An antibody Fv against 4-oxalocrotonate tautomerase

The starting design is an antibody Fv whose loops rest across several helices and adjoining loops of its target, 4-oxalocrotonate tautomerase. Nothing here is measured: structures and binding effects alike are computational predictions.

Target sequence: MAQIKIYGVREQLNPVKEQLSEVIHSCVVDAFELPADKKFHRFFPMSREDFRFPDGRTDRYTVIEISIFEGRTVEAKKQLIRLLFERIQHTLHVSSQDVEITIFETPQHNWGIRGLPGDELALGYKVNI

Starting design: VH: EVQLVQSGAEVKKPGSSVKVSCKASGYSFKSARYSWVRQAPGQGLEWMGVIIPIFGLTNYAQKFQGRVTITADESTSTAYMELSSLRSEDTAVYYCARNGETRAANLAYWGQGTLVTVSS VL: NFMLTQPHSVSESPGKTVTISCTRSSGSISEGRVQWYQQRPGSAPTTVIYEDSKRPSGVPDRFSGSIDSSSNSASLTISGLKTEDEADYYCQSRDLITQAIVFGGGTKLTVL

Numbering is sequential along each chain. Binder residues are marked VH or VL, and the others belong to the target.

VH Phe55 lies against the helix bearing target Glu22, Val23 and Ser26. Further along it, Asp30 meets VH Arg33, VL Arg94 and VL Gln99, and the following loop presents Glu33 to VL and Ala36 to VH. Elsewhere, VH Leu57 leans on target Arg87 and His90, VL Ile97 reaches Glu75 and Gln79, and VL Asp52 pairs with Lys126. Each mutant is built on, and compared with, the best design so far, called the incumbent.

The first mutant changes VL Lys54 to His and VL Gln99 to Arg. The lysine grazes target Gly124, while the glutamine rests on Asp30 and hydrogen-bonds to its backbone. The pair appears severely detrimental to predicted binding and is dropped. The complex cannot be modelled reliably, and this mutant cannot tell us which mutation is responsible.

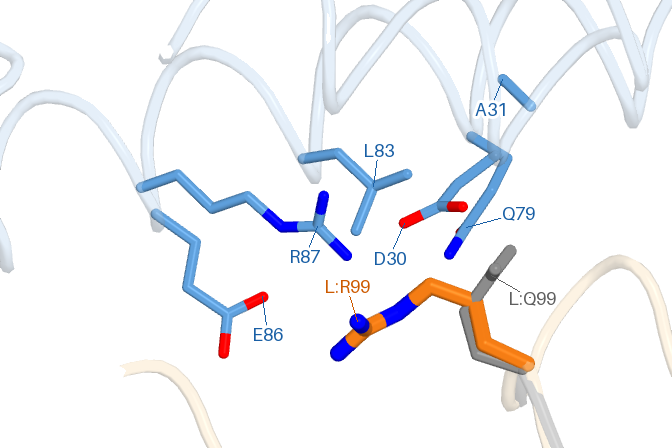
VL Gln99 to Arg, overlaid on the earlier pose near target Asp30 and Arg87, with the old side chain gray, the new one orange and target residues blue. Dashes in these pictures mark polar contacts in a single prediction; the description keeps to bonds found in a majority of the models.

Next comes VH Phe55 to Leu, replacing the ring that covers target Glu22, Val23 and Ser26. Predicted affinity rises sharply, and this mutant becomes the incumbent. Leucine keeps Glu22 and Val23, releases Ser26 and gains a backbone hydrogen bond to Thr91, while VH Ile54 settles against Glu22. A smaller hydrophobic side chain probably lets the loop seat more closely.

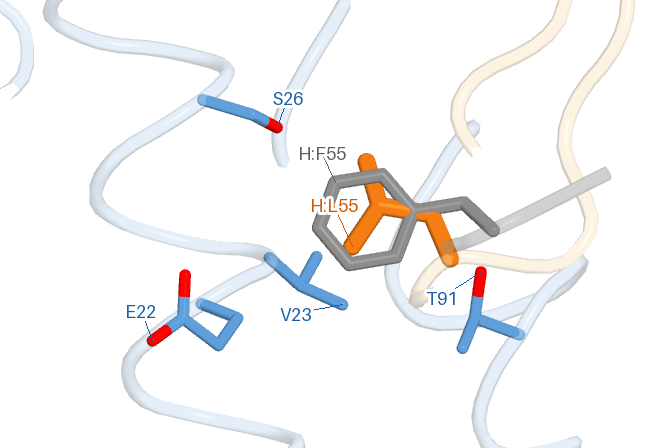
VH Phe55 to Leu among target Glu22, Val23, Ser26 and Thr91.

VH Leu57 to Glu is paired with VL Arg33 to Lys. The leucine lies against target Arg87 and His90; the arginine holds target Glu33 through packing, a salt bridge and a backbone hydrogen bond. Modelled target engagement is greatly reduced, so the incumbent stands. No dependable pose emerges. Putting a charge into a packing site could be costly, as could losing arginine's broad guanidinium group.

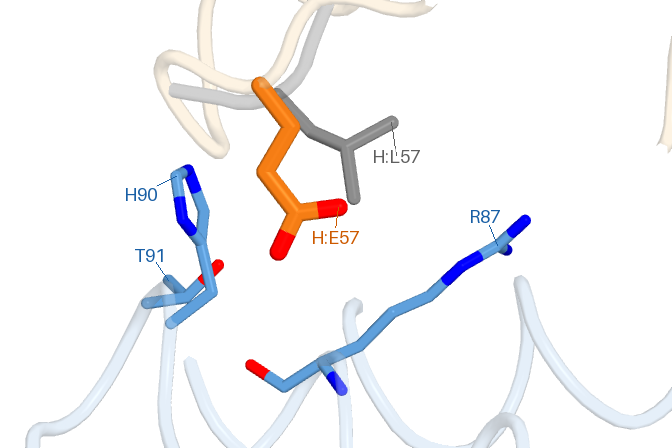
VH Leu57 to Glu, overlaid on the earlier pose beside target Arg87, His90 and Thr91.

Another mutant combines VH Arg33 to His with VL Gly32 to Ile. This arginine forms a salt bridge with target Asp30, though it sits near the like-charged Arg87; the glycine only brushes Glu33. The combination appears very harmful to computed binding and is set aside. Its placement is uncertain, but a short, mostly neutral histidine would be a poor partner for aspartate, and isoleucine might crowd its loop.

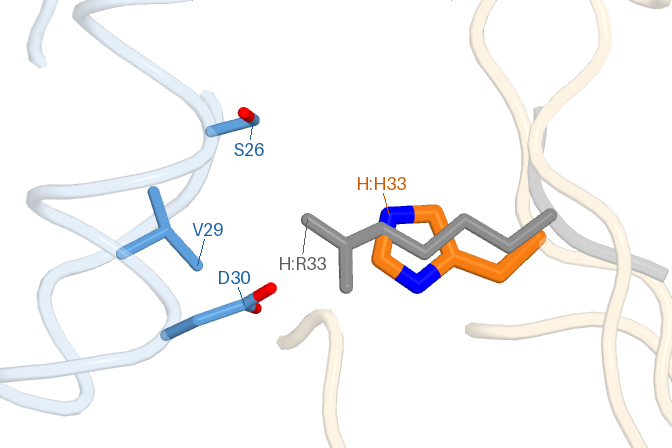
VH Arg33 to His near target Ser26, Val29 and Asp30.

VL Glu31 to Gln and VL Leu96 to Gln come together. The glutamate hardly reaches target Glu33, whereas the leucine now nestles against Ala31, Ala76 and Gln79, with a backbone hydrogen bond to Gln79. Expected affinity falls steeply, and neither mutation is kept. There is no trustworthy pose to inspect. A polar amide may suit the two alanines poorly, although the lost charge could also matter.

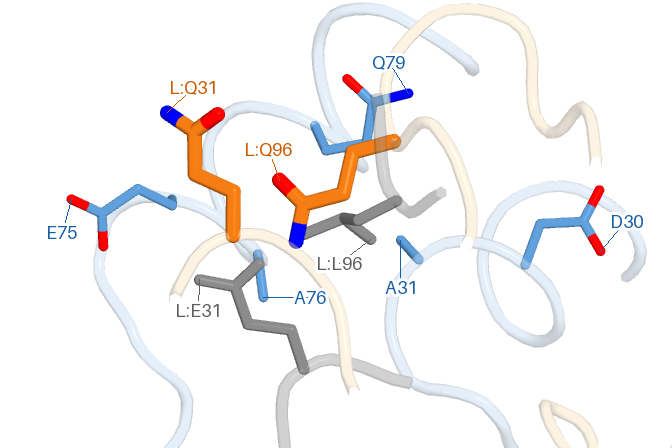
VL Leu96 to Gln and VL Glu31 to Gln, with target Ala31, Ala76 and Gln79.

VH Gly56 to Gln adds a side chain where the backbone hydrogen-bonds to target His90. Predicted engagement is comparable to that of the incumbent, which stays. The bond persists, plausibly because it needs no particular side chain. Elsewhere, VL Asp52 gains a salt bridge to target Lys126 and VL Lys54 bonds to the Gly124 backbone, with no evident net benefit.

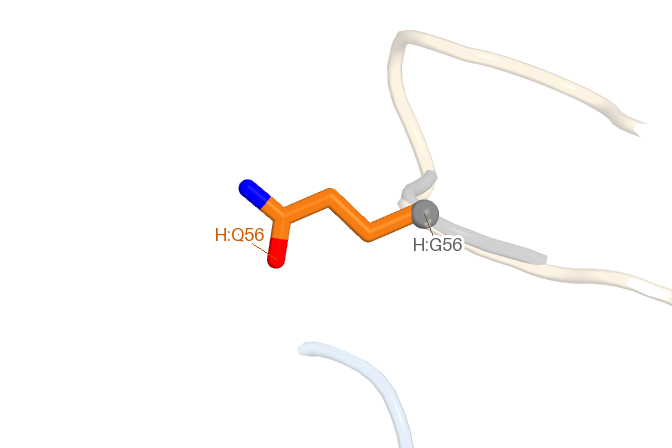
VH Gly56 to Gln, with no target residue near enough to draw.

VH Arg103 to Ser shortens a residue that by now only skims target Pro35. The mutation appears beneficial to predicted binding and is carried forward. Serine merely brushes Ala36, but other contacts shift. VH Ile54 gains a backbone hydrogen bond to target Gln19, VL Arg33 meets Tyr125, and VL Asp52 pairs with Lys126. Meanwhile VL Arg94 loses its bridge to Glu33, and VL Leu96 leaves Ala31 and Ala76. Removing a long, underused side chain may allow the Fv to resettle.

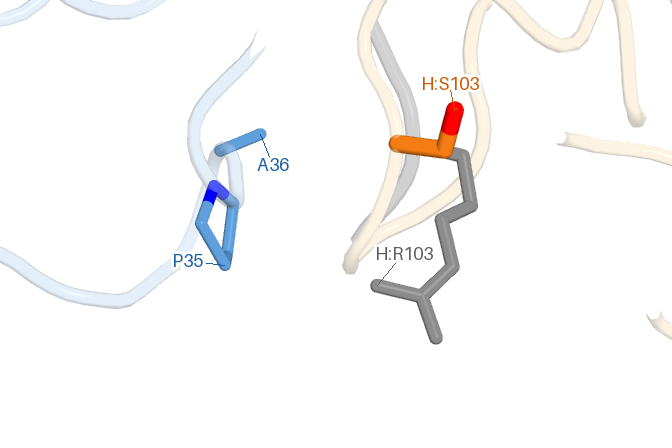
VH Arg103 to Ser beside target Pro35 and Ala36.

Next door, VH Thr102 to Trp enlarges a residue that rests on target Asp37 and shares a backbone-to-backbone hydrogen bond with Ala36. Computed affinity falls far below the incumbent's, so threonine stays. Tryptophan loses the bond and makes only glancing contact with Pro35 and Asp37. VL Arg94 regains Glu33, but VL Arg33 loses Tyr125 and VH Ile54 loses Gln19. The indole is probably too bulky where two backbones approach so closely.

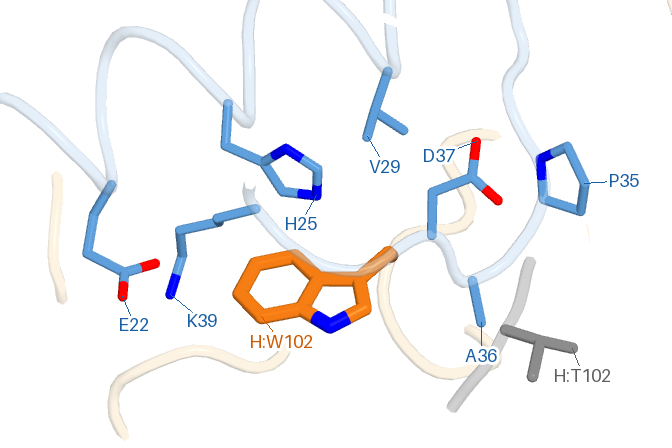
VH Thr102 to Trp near target Pro35, Ala36 and Asp37, with the earlier binder overlaid on the mutant's pose.

VH Gly56 to Asn and VL Gly32 to Gln replace two glycines, the first bonded through its backbone to target His90 and the second just reaching Glu33. Modelled engagement improves, and both mutations join the incumbent. Asparagine preserves the His90 bond, and glutamine lies against Glu33. VL Leu96 trades Glu33 for Ala31, Glu75 and Gln79, while VH Ile54 loses its bond to Gln19. The added VL packing is a plausible cause, but neither mutation is isolated here.

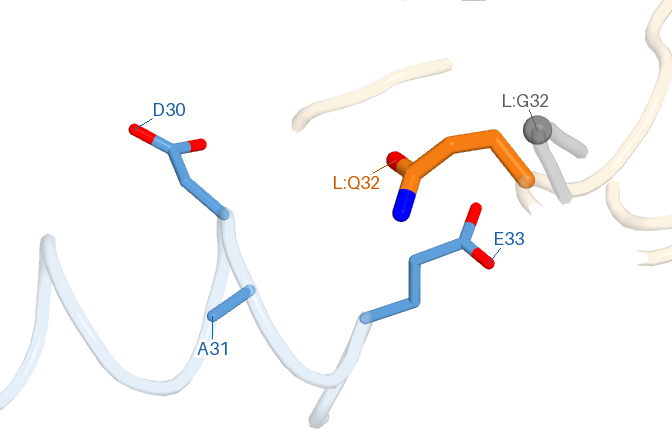
VL Gly32 to Gln with target Asp30, Ala31 and Glu33.

VL Gln99 to Arg now comes alone, at a position resting against target Asp30. It appears strongly detrimental to predicted binding and is discarded. No reliable pose results, but the longer, positive side chain may be crowded or repelled by nearby arginines. This mutation could therefore suffice to explain the first mutant's result.

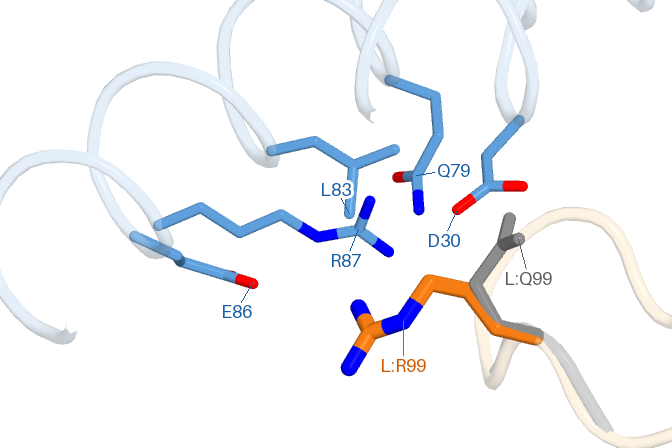
VL Gln99 to Arg, overlaid on the earlier pose near target Asp30, Leu83 and Arg87.

VL Lys54 to Thr alters a residue that now lies on target Gly124 and hydrogen-bonds to its backbone. Predicted affinity stays about level, and the incumbent is retained. Threonine makes no lasting target contact, which suggests that the Gly124 interaction contributes little.

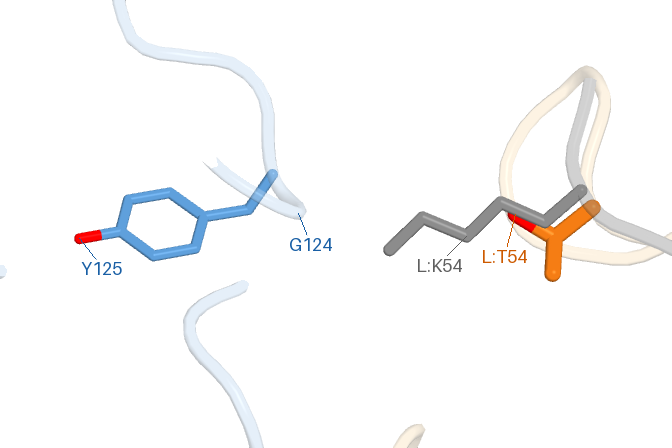
VL Lys54 to Thr beside target Gly124 and Tyr125.

VL Arg94 to Phe replaces a side chain that engages target Asp30 by packing, a salt bridge and a hydrogen bond to its backbone. Computed engagement is much reduced, so arginine remains. Phenylalanine scarcely reaches Asp30, and VL Ile97 loses its packing against Gln79. The likely reason is that a nonpolar ring supplies neither the charge nor the hydrogen-bond donors.

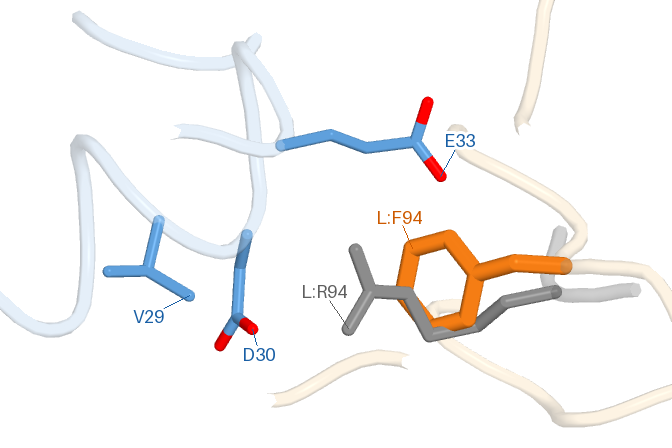
VL Arg94 to Phe with target Val29, Asp30 and Glu33.

VH Leu55 to Ile is combined with VL Ser30 to Asp. The leucine covers target Glu22 and Val23 and bonds through its backbone to Thr91; the serine grazes Lys126 and Ile129. The pair appears inconsequential for predicted binding and is not adopted. Both new residues repeat the old contacts. Isoleucine seems to fit much as leucine does, and the aspartate forms no salt bridge with Lys126.

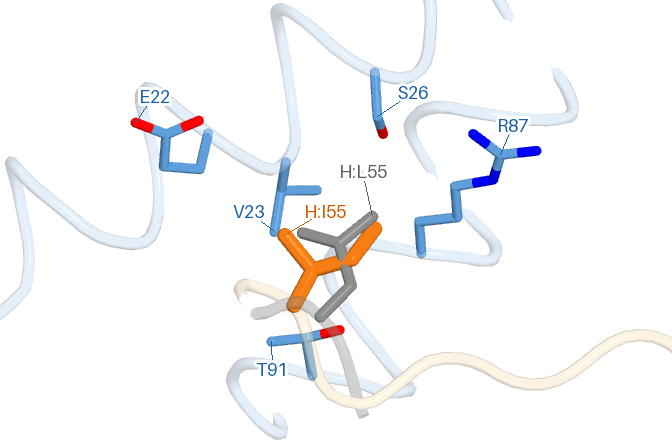
VH Leu55 to Ile among target Glu22, Val23 and Thr91.

VH Arg33 to Thr revisits the residue that pairs with target Asp30 near Arg87. Expected affinity falls a long way, leaving the incumbent in place. The pose is unresolved, but threonine, like histidine earlier, lacks arginine's reach and steady charge. The salt bridge presumably outweighs any repulsion from Arg87.

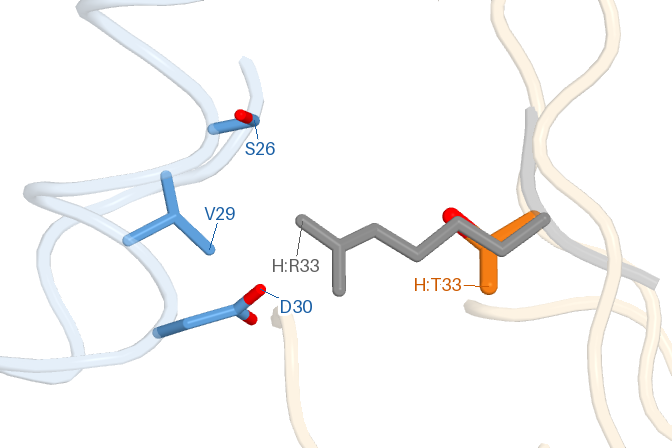
VH Arg33 to Thr, overlaid on the earlier pose near target Ser26, Val29 and Asp30.

VL Arg33 to Lys returns alongside VL Leu96 to Tyr. The arginine hydrogen-bonds with target Glu33 and lies against it, Tyr125 and Lys126; the leucine fits among Ala31, Glu75, Ala76 and Gln79. Predicted engagement is sharply reduced, and both mutations are dropped. No convincing pose is found. Tyrosine may be too large, and lysine has now featured in two poorly ranked mutants, though never alone.

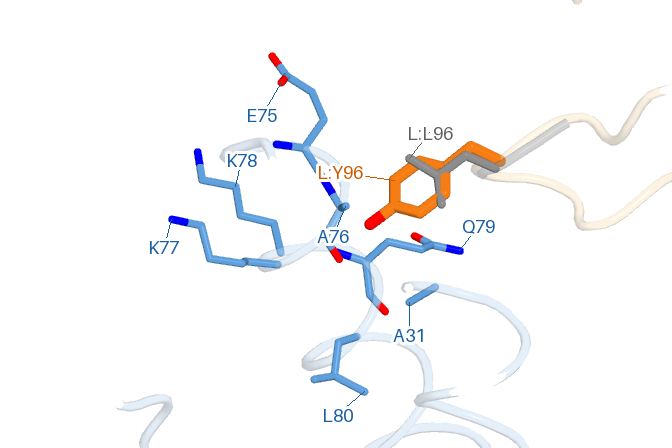
VL Leu96 to Tyr, overlaid on the earlier pose among target Ala31, Glu75, Ala76 and Gln79.

The best design overall carries VH Phe55 to Leu, VH Gly56 to Asn, VH Arg103 to Ser and VL Gly32 to Gln. It is predicted to bind far better than the start, with a confidently modelled interface.

Final design: VH: EVQLVQSGAEVKKPGSSVKVSCKASGYSFKSARYSWVRQAPGQGLEWMGVIIPILNLTNYAQKFQGRVTITADESTSTAYMELSSLRSEDTAVYYCARNGETSAANLAYWGQGTLVTVSS VL: NFMLTQPHSVSESPGKTVTISCTRSSGSISEQRVQWYQQRPGSAPTTVIYEDSKRPSGVPDRFSGSIDSSSNSASLTISGLKTEDEADYYCQSRDLITQAIVFGGGTKLTVL

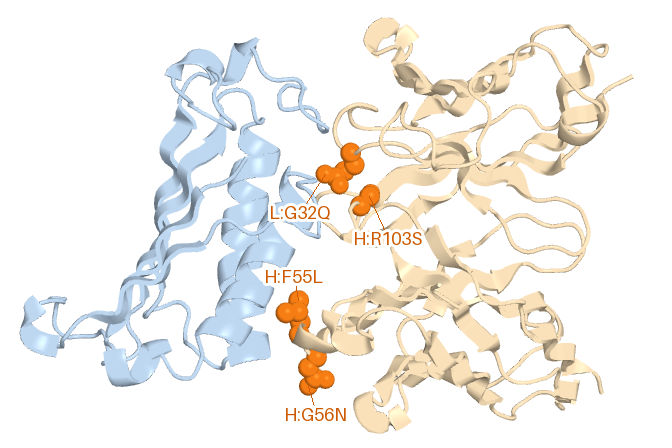
The final complex, with the target pale blue, the binder pale orange and side chains that differ from the start as orange spheres.

The predictions favor a binder that surrounds target Asp30 with arginines at VH 33 and VL 94 and a neutral glutamine at VL 99. They prefer a medium aliphatic residue at VH 55 against Glu22 and Val23, a compact threonine at VH 102 beside Ala36, and serine over arginine at VH 103. With less certainty, because the evidence comes from paired mutations, they favor leucines at VH 57 and VL 96, asparagine at VH 56, and VL Gln32 and VL Arg33 against target Glu33. VL 30 and VL 54 seem more tolerant. They disfavor removing either arginine from Asp30, adding another at VL 99, and placing bulky aromatic rings at VH 55 or VH 102.